The starting design was a 66-residue minibinder directed at the large ribosomal subunit protein bL9 from Pseudomonadota. All structures and binding effects described here were inferred by computation, and none was observed experimentally.

Target sequence: MQIILLDKVVNLGNLGEIVKVKDGYARNFLIPSGRARRATEANKAEFEAKRAELEKAAAAKLAEAQAQGEKLGGTTVKLTQKAGVDGRLFGSVTNHDIAEELNKQGYKIAKSQVRLPSGPIKTVGDSTVSVALHTDVVVEVTVSVYGETA

Starting binder sequence: MSEREREFLRDIEAAMERQSGEDERADARLALRVLRKYGIDADEDDSREIFTMALKYYEFLLARAQ

Co-folded model of the target and the binder:
Amino acid sequence: MQIILLDKVVNLGNLGEIVKVKDGYARNFLIPSGRARRATEANKAEFEAKRAELEKAAAAKLAEAQAQGEKLGGTTVKLTQKAGVDGRLFGSVTNHDIAEELNKQGYKIAKSQVRLPSGPIKTVGDSTVSVALHTDVVVEVTVSVYGETA
Amino acid sequence: MSEREREFLRDIEAAMERQSGEDERADARLALRVLRKYGIDADEDDSREIFTMALKYYEFLLARAQ
Repeated sequence: MQIILLDKVVNLGNLGEIVKVKDGYARNFLIPSGRARRATEANKAEFEAKRAELEKAAAAKLAEAQAQGEKLGGTTVKLTQKAGVDGRLFGSVTNHDIAEELNKQGYKIAKSQVRLPSGPIKTVGDSTVSVALHTDVVVEVTVSVYGETA
Repeated sequence: MSEREREFLRDIEAAMERQSGEDERADARLALRVLRKYGIDADEDDSREIFTMALKYYEFLLARAQ
């Protein structure tokens, strides 16, 4: 399927580029998320009519993400979980738990924006996690997990 | 980028390659299986949430691979 990019997509292209991708990728991911449209002649013409507006909106999104990243980056999120004497958690800390705690502190973070590339946190201590605010704005947050005797 | 992160990226790519785009629930199950392998949970009945999380992790891992 040929698509027009409505935003920058890593490893695919920049706003306004026409690229060919697999149908499932376009239909399930790029089009519903607003990152692309089918490259029909009508959609190409509509895109060109709105290019300046789309570029302006993309720049505003980036600026907002950068501002949020300046506030969020380098912060510490404290979580308490039941743990054994060896520091192993009885459960785990997931991206949902981290997003919930950040939102209690007044941020607006979806769990899908929190990255745990090594999977759930299973031990007490400090871990660095990534929060993807924008394609070009990824900040690091320290998650401090404290143990509670069971 | 860690080896676990590279494996995660490869698994997401493989799951995306199998998606037809014609059966939303079947396609979502492919993505959810990968997410759960790497400790990320989502509502099995919320296909849009599953696709959103998989896409954001994919984009994150791609950025780190560069």

The binder laid its third helix across the target, reaching both a helical patch around Tyr25, Asn28 and Phe29 and a loop running from Val114 to Pro120. Its first helix also touched both regions. Salt bridges joined it to the target's Lys22, Arg27, Arg35 and Lys111. Each variant was built on the best design so far, termed the current lead, and substitutions always refer to the binder.

## Variant L55K

L55K replaced a third-helix leucine that rested against the target's Phe29 and Arg35. The substitution pushed predicted binding downward. No reliable pose emerged, so the cause is uncertain, but a lysine would plausibly suffer from bringing positive charge beside an aromatic ring and an arginine.

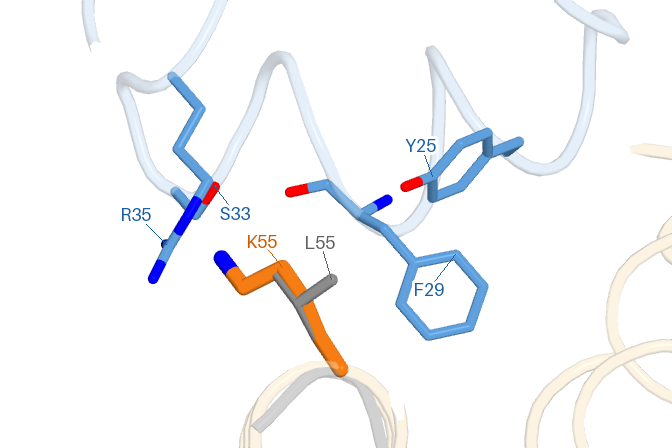
L55K, overlaid on the earlier design's pose, is shown near Tyr25, Phe29, Ser33 and Arg35, with the old side chain gray, the new one orange and target residues blue. These views use one predicted model apiece and draw its polar contacts as dashes; the discussion ignores those that don't recur across predictions.

## Variant F51V and L55K

Here L55K was joined by F51V, which shortened a third-helix residue lying against the target's Asn28 and Phe29. In modelled binding, the pair was a regression from the current lead. Again the binder could not be placed with confidence. Valine may have covered less of Phe29, but its effect could not be separated from the lysine's.

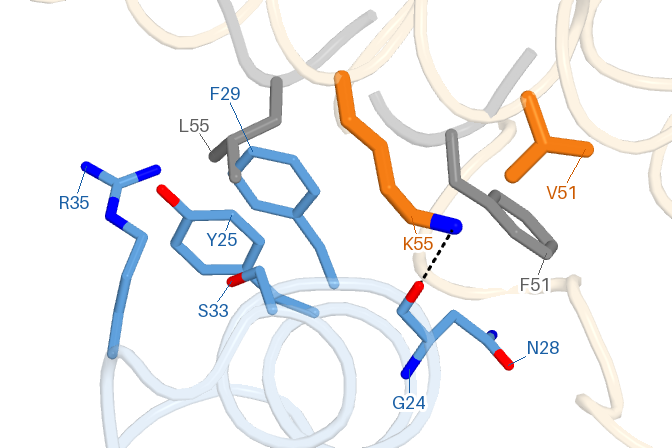
F51V and L55K are shown near the target's Tyr25, Asn28, Phe29 and Arg35.

## Variant D41E and K56G

D41E lengthened a loop aspartate that only grazed the target's Lys111. K56G removed a third-helix lysine that touched Ser112, made a backbone hydrogen bond to Arg115 and lay close to Arg35. Against the current lead, this variant won on predicted affinity by a large margin, and both substitutions were carried forward.

Glu41 reached the target's Thr94 and formed a backbone hydrogen bond with Asn95, while Gly56 only brushed Arg115. Longer reach at position 41 and relief of charge repulsion at position 56 could each have contributed.

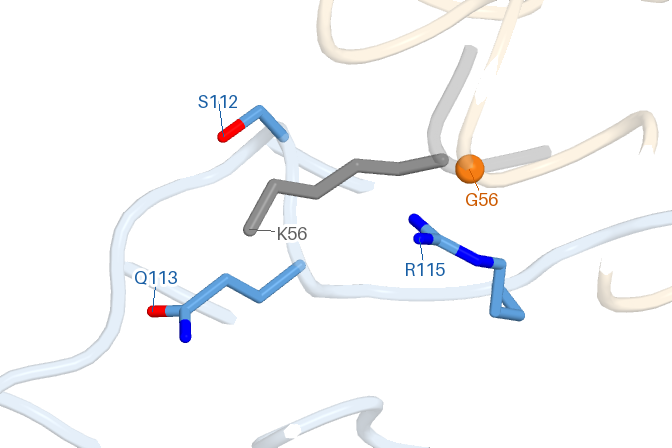
K56G is shown beside the target's Ser112, Gln113 and Arg115.

## Variant R4Y and A42V

R4Y altered a first-helix arginine that touched the target's Ser118 and hydrogen-bonded to its backbone, while A42V enlarged a loop residue at the fringe of Lys111. Together they left predicted binding essentially unmoved, and neither was retained. Tyr4 spread over the target's Pro117, Ser118 and Gly119, and Val42 remained peripheral. Losses elsewhere, including the hydrogen bond from the binder's Tyr57 to Val114, may have offset the broader contact.

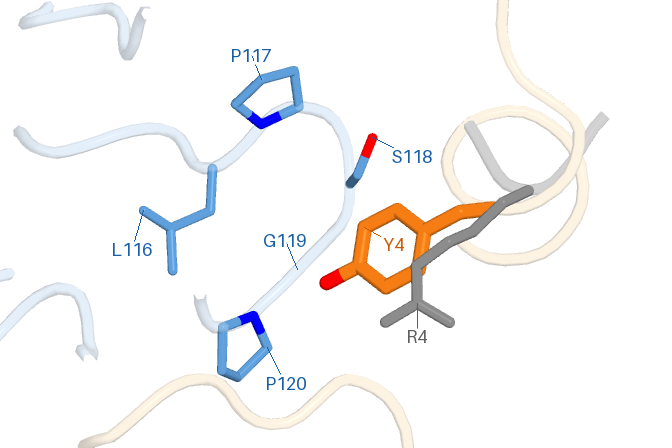
R4Y is shown beside the target's loop from Leu116 to Pro120.

## Variant F8H and E17V

Both substitutions lay in the first helix. F8H changed a ring that in the current lead touched the target's Pro117, and E17V removed a salt bridge to Lys22. The computed outcome was a large regression. His8 held no steady contact and Val17 scarcely reached Lys22, so the loss of a hydrophobic contact, a charge pair or both was the likely cause.

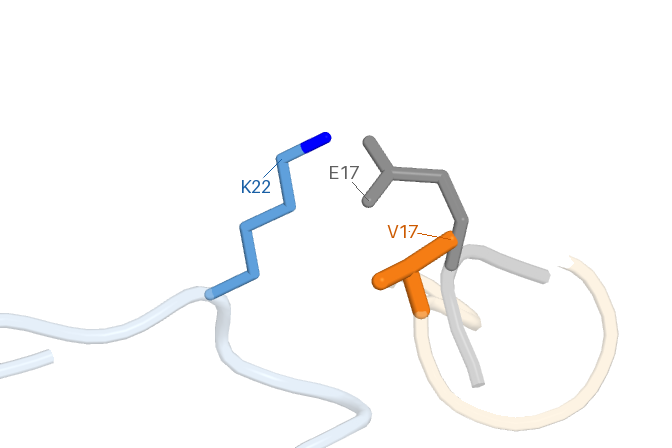
E17V is shown with the target's Lys22.

## Variant E5Y and Y38R

E5Y replaced a first-helix glutamate lying against the target's Pro117. Y38R replaced a second-helix tyrosine that skimmed Leu116, Gly119 and Pro120. This variant lost heavily to the current lead on predicted affinity. It yielded no dependable pose, leaving no contacts to explain the result.

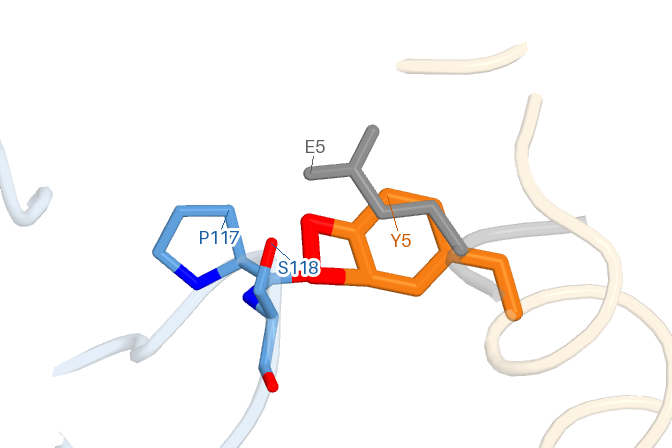
E5Y is shown near the target's Pro117 and Ser118.

## Variant E41D and R48P

E41D restored the shorter acid where glutamate had met the target's Thr94 and Asn95. R48P replaced a third-helix arginine that lay against Pro32 and hydrogen-bonded to the backbone of Asn28. The pair moved predicted binding downward. Asp41 kept the bond to Asn95 but lost Thr94, and Pro48 had no stable target contact. Both substitutions apparently cost reach, and proline may also have disturbed the helix.

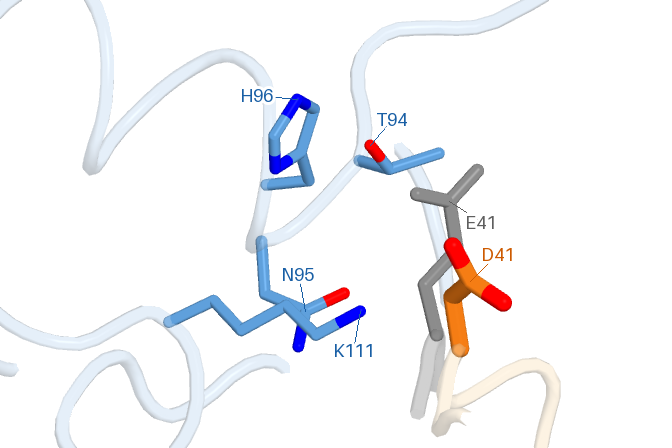
E41D is shown near the target's Thr94, Asn95, His96 and Lys111.

## Variant R4Y and L55G

R4Y again replaced the arginine at the target's Ser118, now with L55G, which removed the leucine side chain resting on Phe29. Modelled binding showed an improvement on the current lead, and both substitutions were kept.

Tyr4 covered the target's Pro117 to Gly119 and this time hydrogen-bonded to the Gly119 backbone. Gly55 hardly touched Phe29, but the binder's Glu59 now met that ring, and its Tyr58 met Tyr25. Glycine may have let the helix settle closer without introducing lysine's charge, although neither substitution was tested alone.

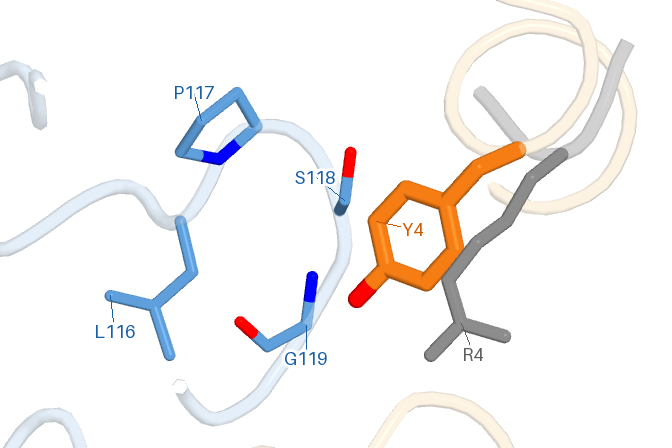
R4Y is shown against the target's Leu116, Pro117, Ser118 and Gly119.

## Variant M16F

M16F changed a first-helix methionine that by now touched only the target's Tyr25. The variant won on predicted affinity and became the current lead. Phe16 contacted both Tyr25 and Phe29, restoring a contact that methionine had lost in the preceding step. The gain belonged to this substitution alone, probably because a broad, rigid ring suited the target's aromatic pair.

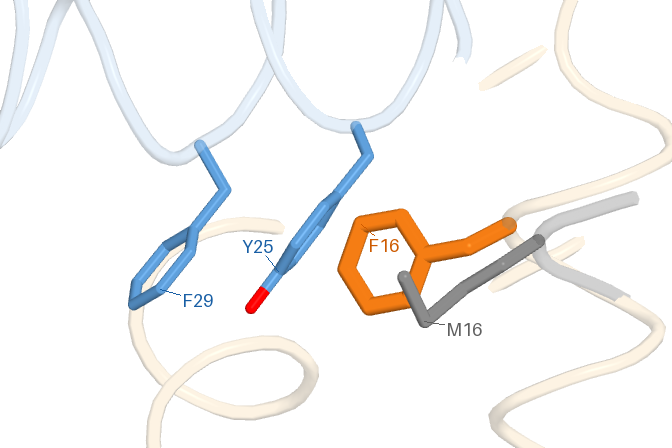
M16F is shown with the target's Tyr25 and Phe29.

## Variant Q19H and L62H

Q19H replaced a loop glutamine hydrogen-bonded to the target's Asn28, and L62H a third-helix leucine resting against Asn11. These substitutions drove predicted binding sharply downward. His19 kept the Asn28 bond and added contact with Gly24, while His62 hydrogen-bonded to Asn11. Although the binder's Gly56 lost the backbone bond it had regained with Arg115, the contacts did not explain so large a fall.

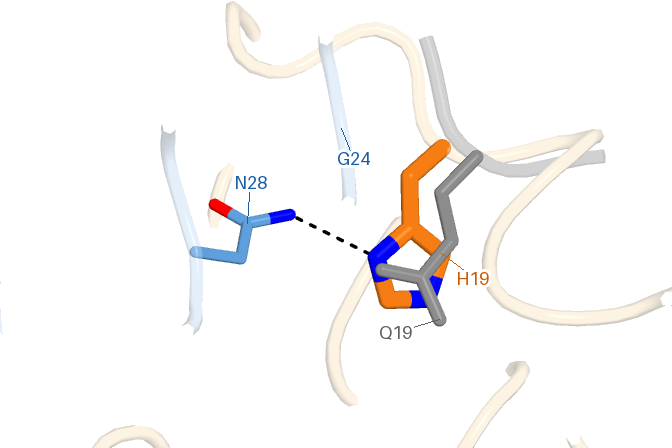
Q19H is shown near the target's Gly24 and Asn28.

## Variant G21R and E59A

G21R added a side chain to a loop glycine at the edge of the target's Asp23, Gly24, Arg27 and Asn28. E59A truncated a third-helix glutamate that touched Phe29 and formed a salt bridge with Arg35. The prediction was a marked regression from the current lead.

Arg21 lay against the like-charged Arg27, whose salt bridge with the binder's Glu22 disappeared, and Ala59 merely grazed Val10. Both target arginines thus lost their acidic partners, a plausible reason for the decline.

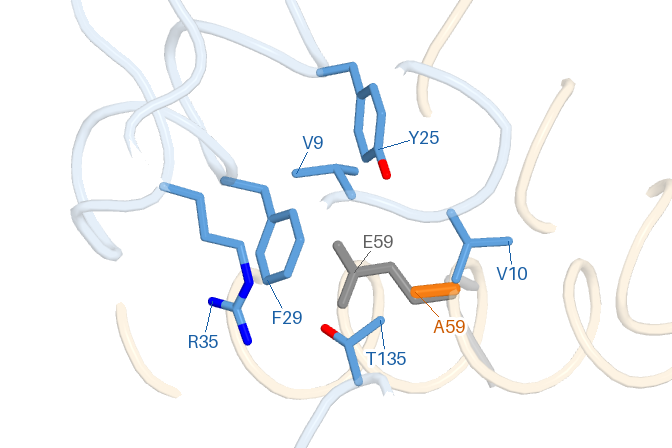
E59A is shown among target residues including Val10, Phe29 and Arg35.

## Variant E5R and E41R

E5R reversed the charge of a glutamate now only lightly touching the target's Pro117. E41R did the same to the glutamate that hydrogen-bonded to Thr94 and Asn95 and touched His96. The variant lost by a wide margin on computed affinity. Arg5 lay against Pro117, while Arg41 kept the Asn95 bond but lost the Thr94 hydrogen bond and the His96 contact. Added positive charge may also have been unwelcome on a target face rich in basic residues.

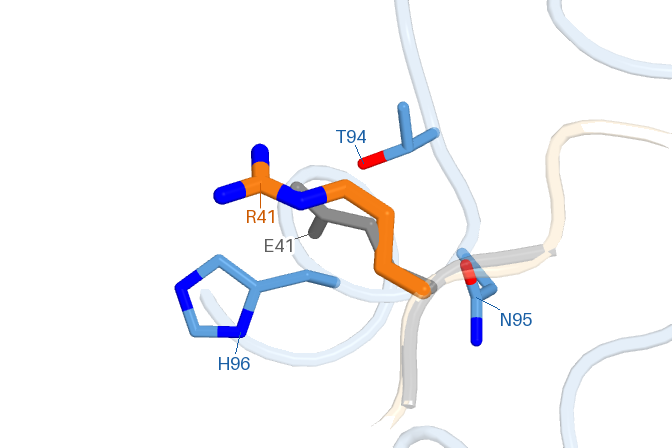
E41R is shown with the target's Thr94, Asn95 and His96.

## Variant E5K

E5K on its own changed the glutamate at the margin of the target's Pro117. It pushed predicted binding far downward. Lys5 made fuller contact with Pro117, but the binder's Tyr4 lost Gly119 and its Glu41 lost His96. Since the variants bearing tyrosine or arginine here had also fared badly, the acid itself probably mattered, perhaps through longer-range electrostatics or by stabilizing the start of the helix.

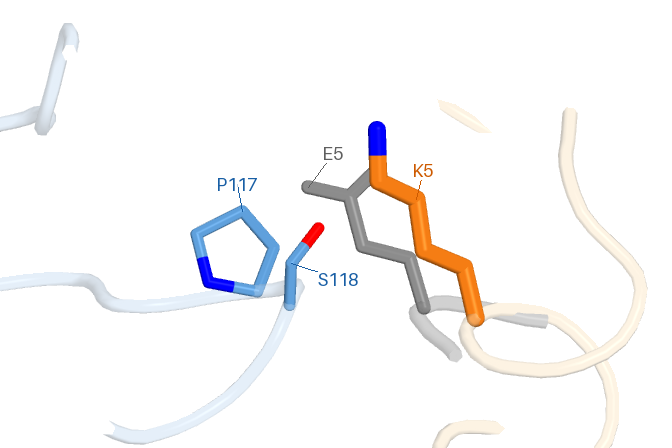
E5K is shown near the target's Pro117 and Ser118.

## Variant S2W and G56D

S2W replaced a serine near the binder's amino terminus that had come to hydrogen-bond with the target's Pro117 backbone. G56D put an acid on the glycine whose backbone bonded to Arg115. In modelled binding, this was a large step back from the current lead.

Trp2 found no lasting contact, whereas Asp56 kept the backbone bond and gained a salt bridge with the target's Arg35. The lost serine bond, or poor tolerance of a side chain at position 56, may have outweighed that pairing.

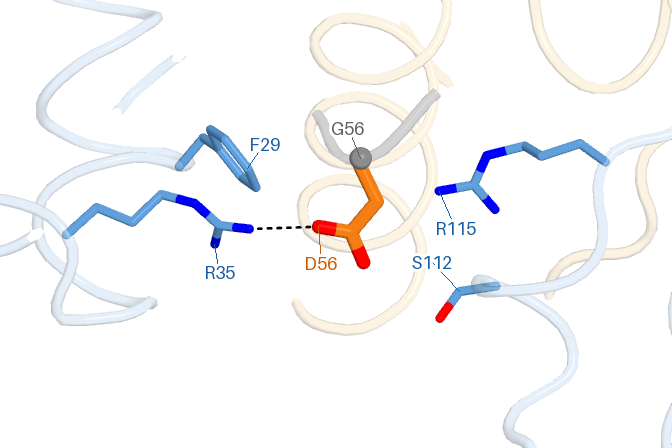
G56D is shown near the target's Phe29, Arg35, Ser112 and Arg115.

## Variant R48L and F60E

R48L replaced the arginine engaging the target's Asn28 and Pro32. F60E replaced a third-helix ring lying against Arg115, Ser130 and Val138. Against the current lead, the variant lost badly on predicted affinity. Leu48 could not make the Asn28 hydrogen bond and only skimmed Pro32. Glu60 formed a salt bridge with Arg115 but left Ser130 and Val138, and that charge pair seemingly could not repay the combined losses.

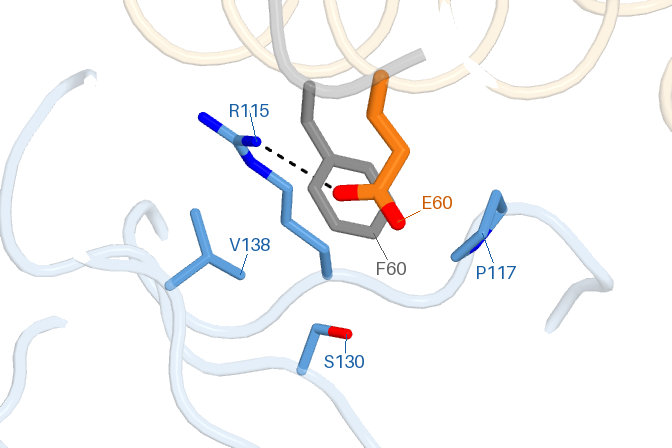
F60E is shown with the target's Arg115, Pro117, Ser130 and Val138.

## Variant S20E and M53R

S20E changed a loop serine bordering the target's Asp23, Gly24 and Arg27, and M53R a third-helix methionine lying against Lys111 and Ser112. Predicted binding fell steeply. Glu20 remained peripheral, while Arg53 placed its charge beside Lys111, and the binder's Glu41 lost Thr94 and Asn95. Repulsion that unsettled the neighboring contacts was a likely explanation.

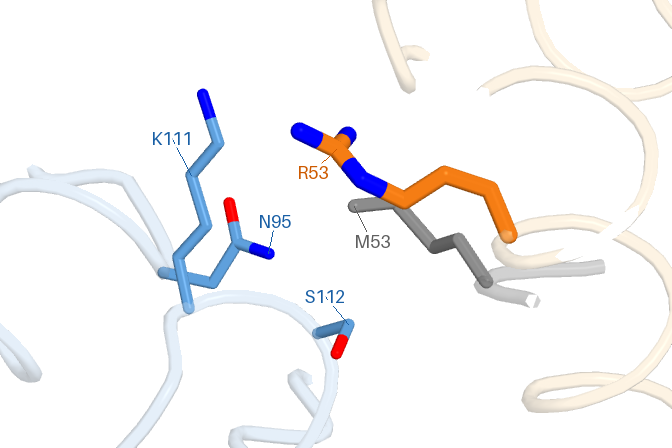
M53R is shown near the target's Asn95, Lys111 and Ser112.

## The resulting design

The best design overall carried R4Y, M16F, D41E, L55G and K56G. It was predicted to bind far better than the start, with a confidently modelled interface.

Final binder sequence: MSEYEREFLRDIEAAFERQSGEDERADARLALRVLRKYGIEADEDDSREIFTMAGGYYEFLLARAQ

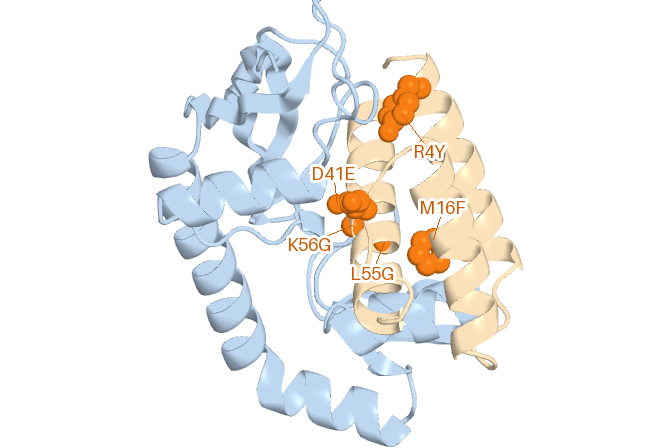
The whole final complex is shown with the target pale blue, the binder pale orange and side chains differing from the start as orange spheres.

The predictions favored aromatic side chains at three binder positions: Phe16 against the target's Tyr25 and Phe29, Tyr4 along Pro117 to Gly119, and Phe60 against Arg115, Ser130 and Val138. They favored acids at Glu22 and Glu59, facing Arg27 and Arg35, and the longer acid Glu41 at Thr94 to His96. Glu5 was best retained despite its slight contact. The target's Asn28 drew hydrogen bonds from the binder's Gln19, Asp27 and Arg48, and the best designs combined glycines at positions 55 and 56 with an uncharged Met53 beside Lys111.

Most of these preferences rested on paired substitutions, with only M16F, L55K and E5K tested singly. Within that limit, the predictions argued against new positive charge, especially at position 5 or beside the target's Arg27, Arg35 and Lys111, and against giving up established packing or hydrogen bonds for a new salt bridge.